Interviewer: The target is a bacterial DUF5615 domain-containing protein.

Target sequence: MKIFLDENLPRKLVRMLRAEGHDVESVYTLRLQGLANGKLYEFAKESFDLCFTRDSGFANAARGATTSTRLTLLRVTLLQKPQDEFVLDFITAFRKTDWGKFGNGDDWP

Starting minibinder: SKAEQLEEVRHTRNKLRIVENFIGIAERMVAEEGSAFGAEMLPKFQEAQRELKRALARKKARAQ

This is the structural model for those sequences.
């Protein structure tokens, strides 16, 4: 899958998800850090299949955009923890997810 | 290693392709709709493109 990670997610997820065989970029890898939340949604929806964010405003914008897009944007609801524990929780949940069950703007997992 | 350097080149090319797609979208928003948002975003994407082009050139040289 083509996956986009929002600024609020740990940078090491890019490497870890690439090791799982996905095409992964983030706000940091594209050199686009510091933009206000949600500004990249209109641009990301043509280049990615899946986007993860912690930002409810970003997810709300996705739900409000009722157009035909193939991008599924998900709000990450995993508990806040030290980075290494959070990343392990993320990868664990990612591996067991049935992606067909999620709609744009849904909470994940 | 050589394999790791080639992988970095590949990733940088992919990033550049994505950013160039973002530029195209912003340009169409401005040209077709007069979008102030597209006009705001375009120079940000162009700066990212310049940085990625420089990074790509350096990584290609190292991978030789």
């Amino acid at each position: 899958m083509k996956i986009f990670l929002d600024e609020n997610l740990p940078r090491k997820l890019v490497r870890m998800l690439r090791a799982e065989g996905h095409d992964v970029e983030s706000v940091y890898t594209l050199r686009l850090q510091g933009l206000a939340n949600g500004k990249l949604y209109e641009f990301a929806k043509e280049s990615f299949d899946l986007c993860f964010t912690r930002d409810s405003g970003f997810a709300n914008a996705a739900r409000g955009a009722t157009t035909s897009t193939r991008l599924t944007l998900l709000r990450v609801t995993l508990l806040q923890k030290p980075q290494d524990e959070f990343v392990l929780d993320f990868i664990t949940a990612f591996r067991k997810t049935d992606w067909g069950k999620f709609g744009n703007g849904d909470d994940w997992p | 290693s050589k394999a790791e350097q080639l992988e970095e080149v590949r990733h940088t090319r992919n990033k550049l392709r994505i950013v160039e797609n973002f530029i195209g979208i912003a340009e169409r928003m401005v040209a077709e709709e007069g979008s102030a948002f597209g006009a705001e975003m375009l120079p940000k994407f162009q700066e990212a493109q310049r940085e990625l082009k420089r990074a790509l050139a350096r990584k290609k040289a190292r991978a030789q």

All structures and outcomes here are computed predictions, not measurements.

The first trial swaps the binder's Met29 to Gln. Which way does affinity move?

Designer: Neither way; predicted affinity is about the same, so the starting design stays. Met29, in the binder's first helix, rests against the target's Phe43. Glutamine is more polar but similar in length, and it keeps that contact.

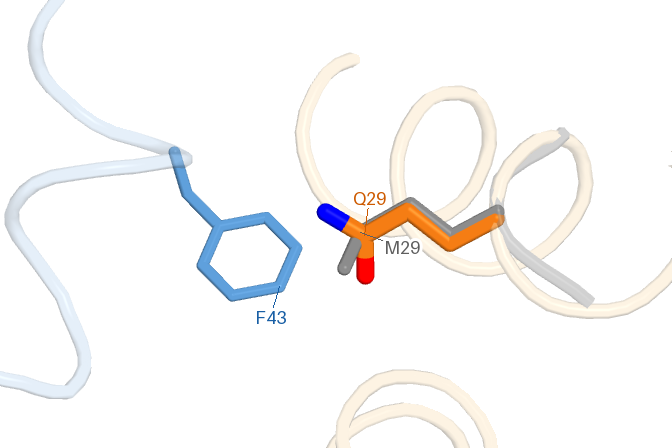
Met29 to Gln beside target Phe43, with the old side chain gray, the new one orange and target residues blue. Dashes in these pictures mark polar contacts in a single prediction; the text counts only contacts that most of the models share.

Interviewer: Would swapping the binder's Phe22 to Trp leave binding unaffected?

Designer: No, predicted binding rises sharply, and this becomes the best design so far. Phe22, in the first helix, sits among the target's Leu30, Leu32, Phe43 and Ala44. Tryptophan keeps those neighbors, reaches Phe4, Ser47 and Phe48, and hydrogen bonds to Ser47 and the backbone of Phe43. Its larger ring system probably fills this mostly hydrophobic pocket better, while its ring NH offers a hydrogen bond donor that phenylalanine lacks.

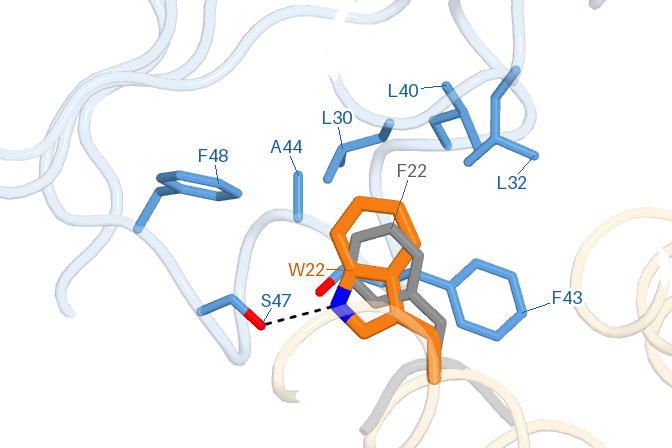
Phe22 to Trp among target Leu30, Leu32, Leu40, Phe43, Ala44, Ser47 and Phe48.

Interviewer: Imagine changing only that residue again, Trp22 to Tyr. How does affinity compare?

Designer: It is predicted to be far lower, so Trp22 stays. The tyrosine version cannot be placed reliably on the target, leaving no new contacts to examine. Perhaps its single ring fills less of the pocket and its hydroxyl points somewhere unsuitable, but that is conjecture.

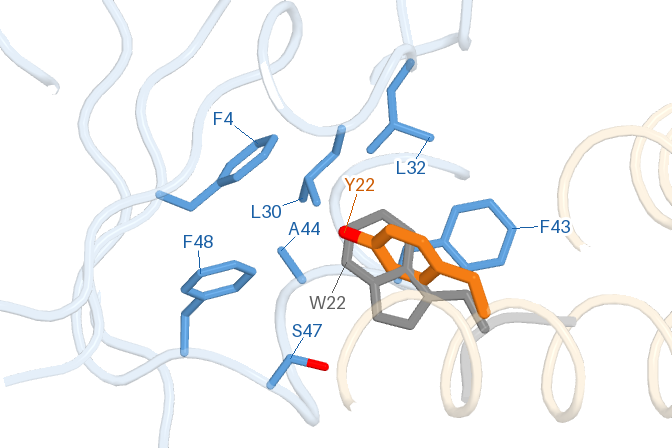
Trp22 to Tyr, with target Phe4, Leu30, Leu32, Phe43, Ala44, Ser47 and Phe48.

Interviewer: Does Lys15 to Ser make a better or a worse binder?

Designer: A better one, by prediction, and it joins Trp22 in the best design so far. Lys15, in the first helix, lies against the target's Glu25, Thr29 and Leu30. Serine trades those contacts for a hydrogen bond to Glu25. The binder's Ile18 now also reaches Glu25, while its Trp22 loses target Phe4 and its Met41 loses target Leu35. I infer that a small polar side chain lets the helix settle more comfortably here.

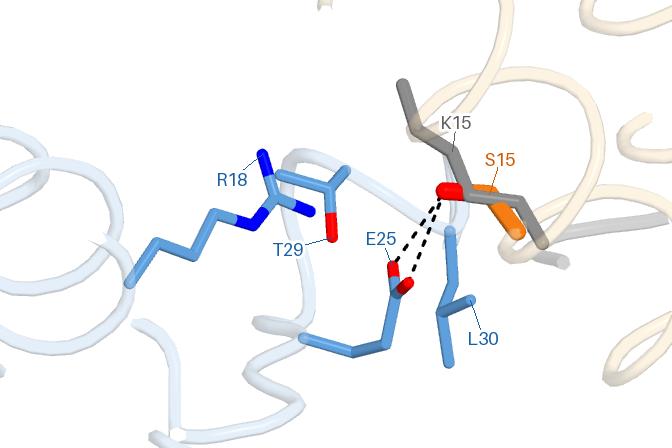
Lys15 to Ser near target Arg18, Glu25, Thr29 and Leu30.

Interviewer: How does Glu40 to Asp in the binder change binding?

Designer: It leaves predicted binding as is, and Glu40 stays. This residue in the second helix forms a salt bridge with the target's Lys39. Aspartate is shorter but keeps the bridge, presumably because the flexible lysine can meet either acid.

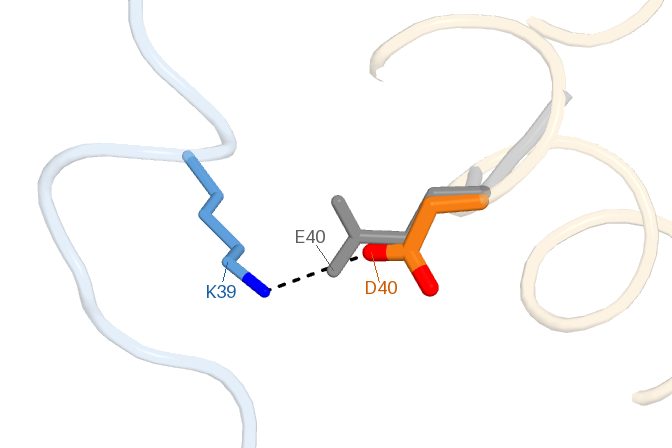
Glu40 to Asp opposite target Lys39.

Interviewer: In which direction does the binder's Ala48 to Asp shift affinity?

Designer: Steeply downward in the prediction, so we keep alanine. Ala48, in the second helix, nestles against Arg31 and Leu32 in a target loop. Aspartate still meets Arg31, but forms no salt bridge with it and loses Leu32. A larger, charged group probably fits poorly so close to the loop and its hydrophobic leucine.

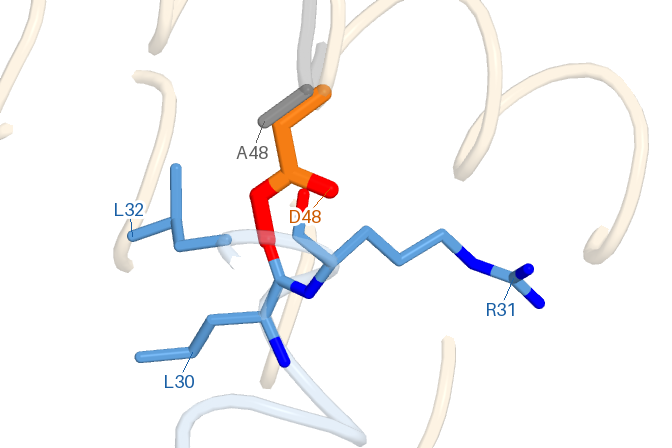
Ala48 to Asp beside target Leu30, Arg31 and Leu32.

Interviewer: Is binding unaffected by Ser1 to Asn?

Designer: Yes, essentially, according to the prediction, and the swap is not kept. This is the binder's N-terminal tip, outside the helices, where neither residue makes lasting contact with the target.

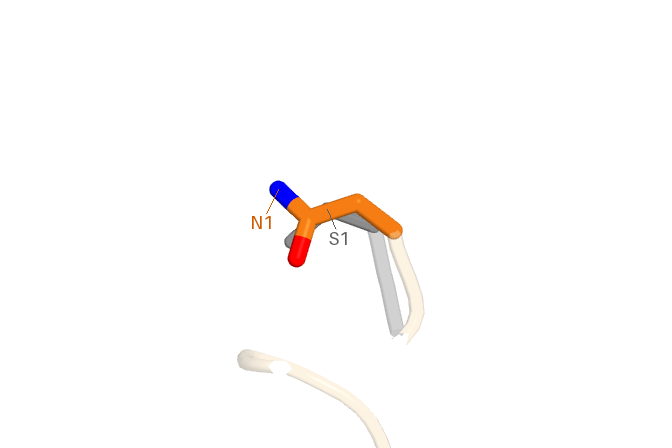
Ser1 to Asn, with no target residue close enough to be drawn.

Interviewer: Suppose the only difference from the best design so far is Lys44 to Leu. How does it compare?

Designer: Its predicted affinity is comparable, so Lys44 remains. In the binder's second helix, lysine leans on Leu35 of a target loop, and so does leucine. Lysine's hydrocarbon stem may already supply what this contact needs.

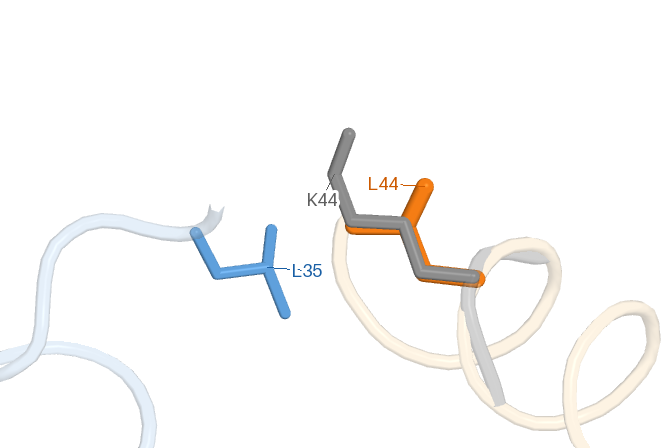
Lys44 to Leu next to target Leu35.

Interviewer: Is the binder better or worse with Glu40 to Leu?

Designer: Neither; it is predicted to be comparable, and we keep Glu40. The salt bridge to the target's Lys39 disappears, and leucine only grazes that residue. The bridge therefore seems to add little, as often happens when water competes for the charges.

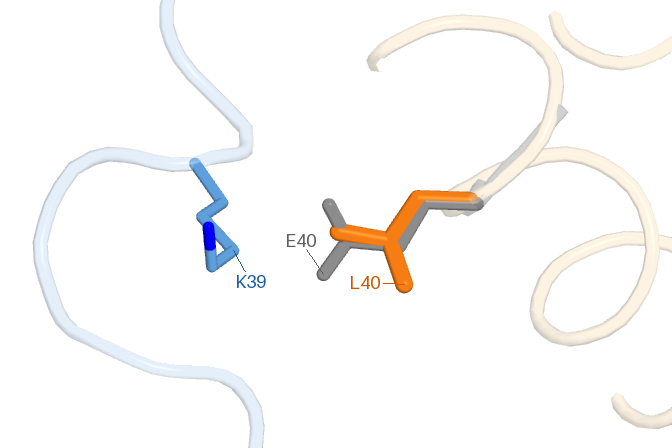
Glu40 to Leu opposite target Lys39.

Interviewer: What does the binder's Phe37 to Gln do to binding?

Designer: Predicted binding holds level, so Phe37 stays. From the second helix, its ring lies against the target's Lys39, Glu42 and Phe43. Glutamine keeps Phe43, loses Glu42 and hydrogen bonds to the Lys39 backbone, while the binder's Glu40 gains a packing contact with Lys39. The changes may offset each other, or the ring may simply matter little.

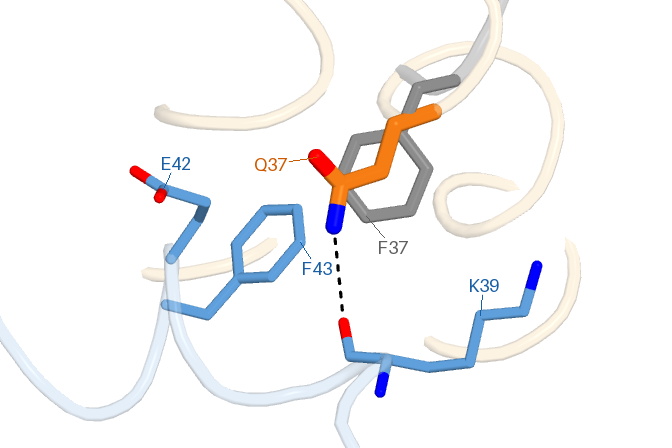
Phe37 to Gln beside target Lys39, Glu42 and Phe43.

Interviewer: Which way does affinity go with Asn21 to Met in the binder?

Designer: Neither way; it is likely unchanged, and Asn21 remains. In the best design so far, this first-helix residue only brushes the target's Ser47. Methionine brushes both Glu46 and Ser47, polar neighbors that probably offer its hydrophobic side chain little.

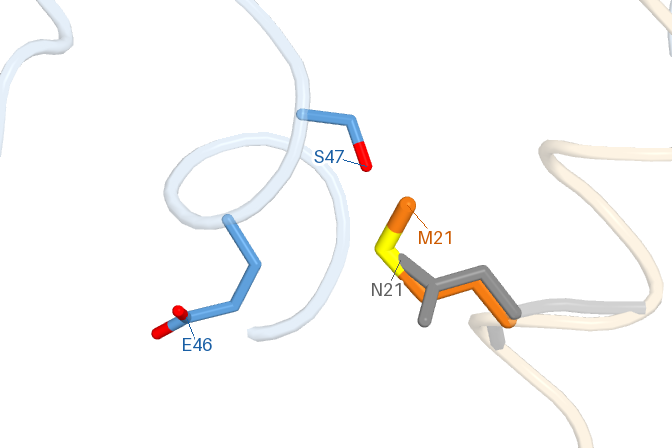
Asn21 to Met near target Glu46 and Ser47.

Interviewer: Would the binder's Ser15 to His leave binding as it is?

Designer: No, predicted binding drops sharply, so Ser15 stays. Serine hydrogen bonds to the target's Glu25, whereas the histidine version has no dependable modelled position on the target, so contacts cannot explain the drop. One reading fits all the residues tried here: space is tight, suiting small serine, tolerating flexible lysine and excluding a rigid ring.

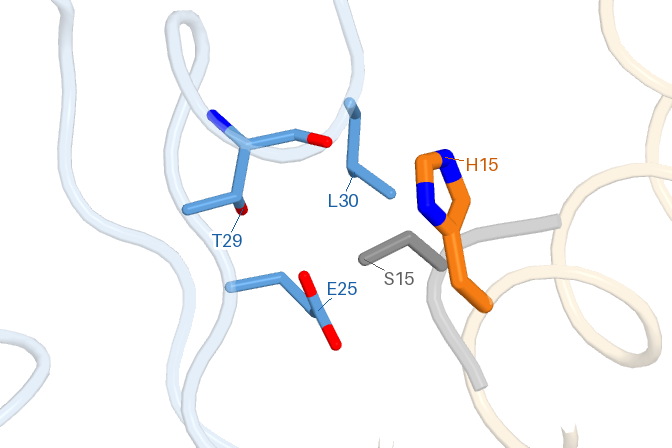
Ser15 to His, with target Glu25, Thr29 and Leu30.

Interviewer: Picture the best design so far with just Phe37 to Tyr. How does its affinity compare?

Designer: It is predicted to be roughly the same, and we keep Phe37. Tyrosine preserves the contacts with the target's Lys39, Glu42 and Phe43 and adds a hydrogen bond to the Lys39 backbone. That bond may merely replace one the backbone would otherwise make with water.

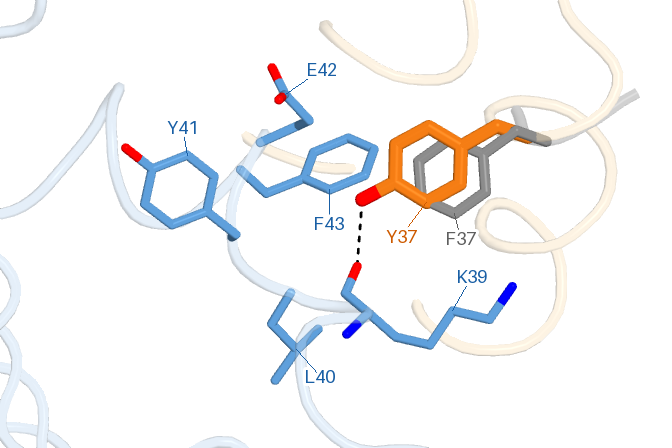
Phe37 to Tyr beside target Lys39, Leu40, Tyr41, Glu42 and Phe43.

Interviewer: Does Ala48 to Arg improve or worsen the binder?

Designer: It makes a far worse binder in the prediction, so Ala48 stays. Arginine touches the target's Arg31 and hydrogen bonds to its backbone, but loses Leu32. The binder's Phe45 also loses target Leu40, and its Glu51 no longer rests against target Arg31. Since both charges fare badly here, I suspect that anything bulky or charged disturbs the second helix's close fit.

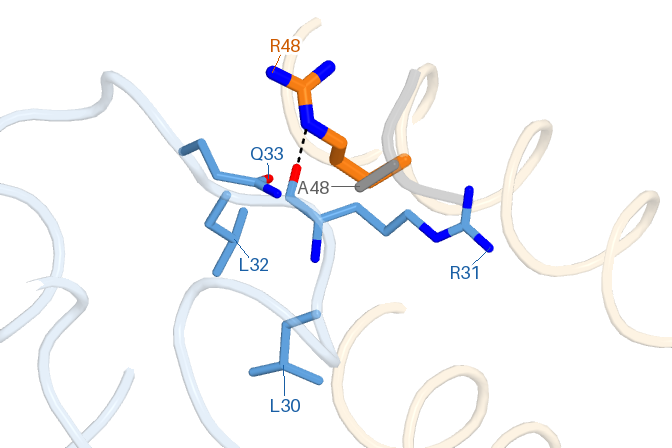
Ala48 to Arg beside target Leu30, Arg31, Leu32 and Gln33.

Interviewer: How does the binder's Lys44 to Ile affect binding?

Designer: It leaves predicted binding where it is, and lysine remains. Isoleucine meets the target's Leu35 just as lysine does, so a branched hydrophobic side chain brings no evident advantage.

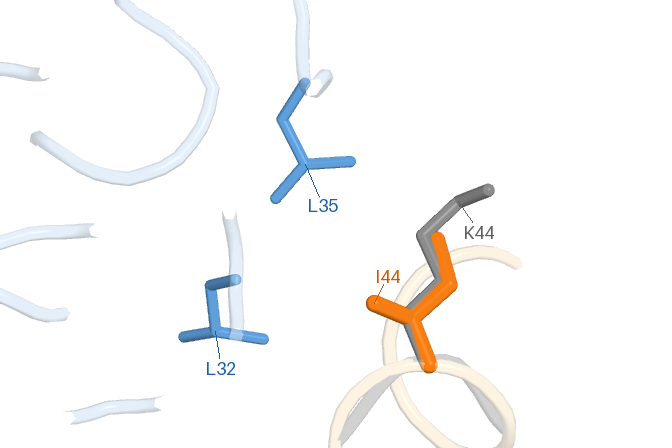
Lys44 to Ile near target Leu32 and Leu35.

Interviewer: In which direction does the binder's Phe37 to Glu push affinity?

Designer: Neither; expected affinity is about the same, and Phe37 stays. Glutamate only skims the target's Lys39, Glu42 and Phe43, where the ring sits firmly, while the binder's Met41 regains target Leu35. With aromatic, polar and acidic residues all tolerated, position 37 appears to carry little of the interface.

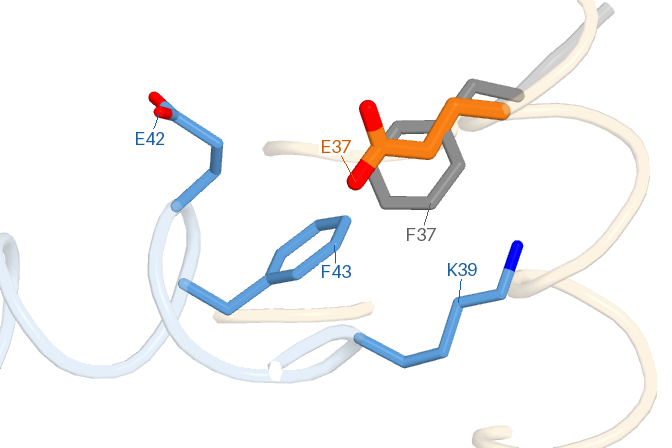
Phe37 to Glu near target Lys39, Glu42 and Phe43.

Interviewer: Is it true that the binder's Met29 to Ala makes no difference to binding?

Designer: Yes, predicted binding is essentially unaffected, and we keep Met29. Alanine is too short to hold the contact with the target's Phe43. That contact looks dispensable, perhaps because the binder's Trp22, Ile25, Ala26, Met41 and Phe45 also surround that residue.

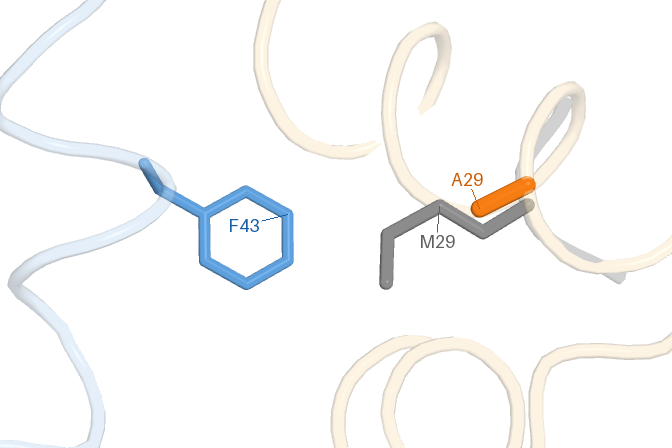
Met29 to Ala near target Phe43.

Interviewer: Imagine a binder differing only by His11 to Tyr. Where does its affinity fall?

Designer: At a comparable predicted level, so His11 stays. This first-helix residue lies against the target's Arg18, as does tyrosine. Either flat ring can rest along an arginine, which may be why they are interchangeable.

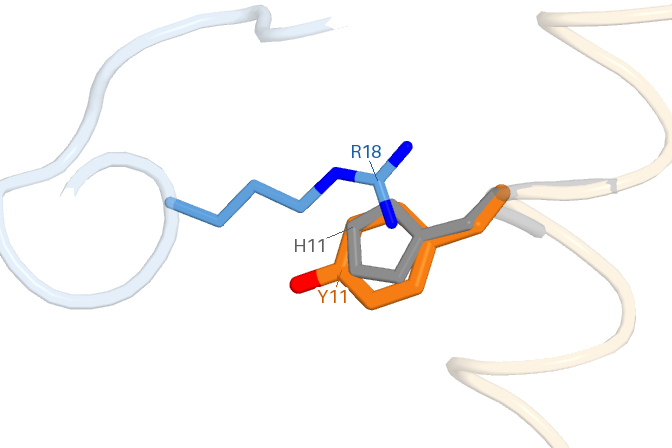
His11 to Tyr against target Arg18.

Interviewer: Does Lys44 to Met give a better or a worse binder?

Designer: Neither, by prediction, and Lys44 remains. Methionine keeps the contact with the target's Leu35, like leucine and isoleucine. A modest hydrocarbon surface seems sufficient, with or without a charge at the end.

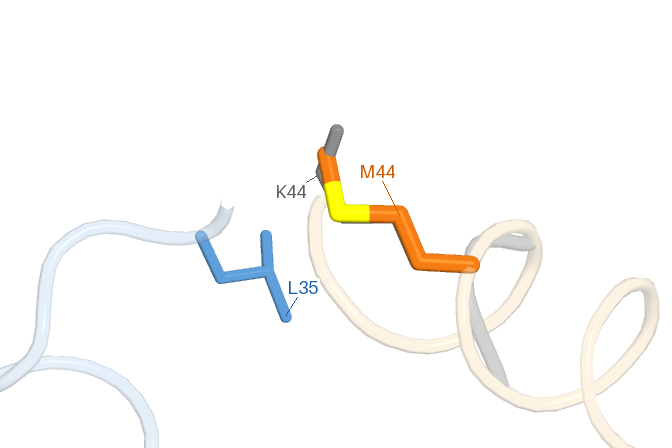
Lys44 to Met next to target Leu35.

Interviewer: Which design comes out best overall?

Designer: The one carrying Phe22 to Trp and Lys15 to Ser. It is predicted to bind far better than the starting design, with a confidently modelled interface.

Final sequence: SKAEQLEEVRHTRNSLRIVENWIGIAERMVAEEGSAFGAEMLPKFQEAQRELKRALARKKARAQ

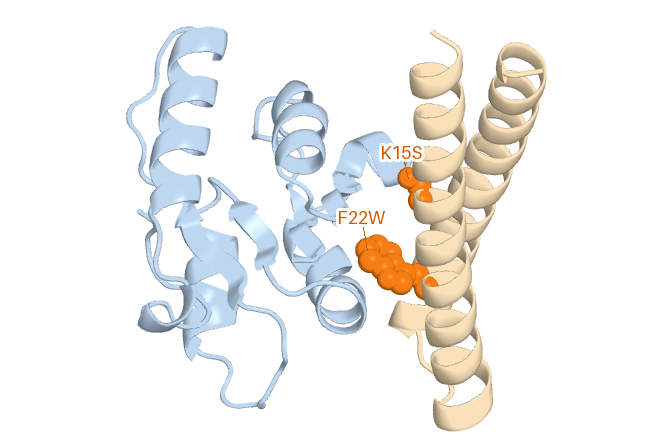
The whole final complex, with the target pale blue, the binder pale orange and the side chains that differ from the start as orange spheres.

Interviewer: What does this target want from a binder?

Designer: The predictions favor tryptophan at binder position 22, filling the pocket formed by the target's Leu30, Leu32, Phe43, Ala44, Ser47 and Phe48 and hydrogen bonding within it. They favor a small polar residue, serine, at binder position 15 facing target Glu25, and compact alanine at 48 against target Arg31 and Leu32. The binder's Ile18, Val19, Ile25, Ala26, Met41 and Phe45 provide the surrounding hydrophobic surface, though no trial tests them.

Binder positions 1, 11, 21, 29, 37, 40 and 44 tolerate every swap tried, and adding a hydrogen bond or hydrophobic surface among them brings no predicted gain. What the predictions warn against is tyrosine at 22, a ring such as histidine at 15, and a larger, charged side chain of either sign at 48.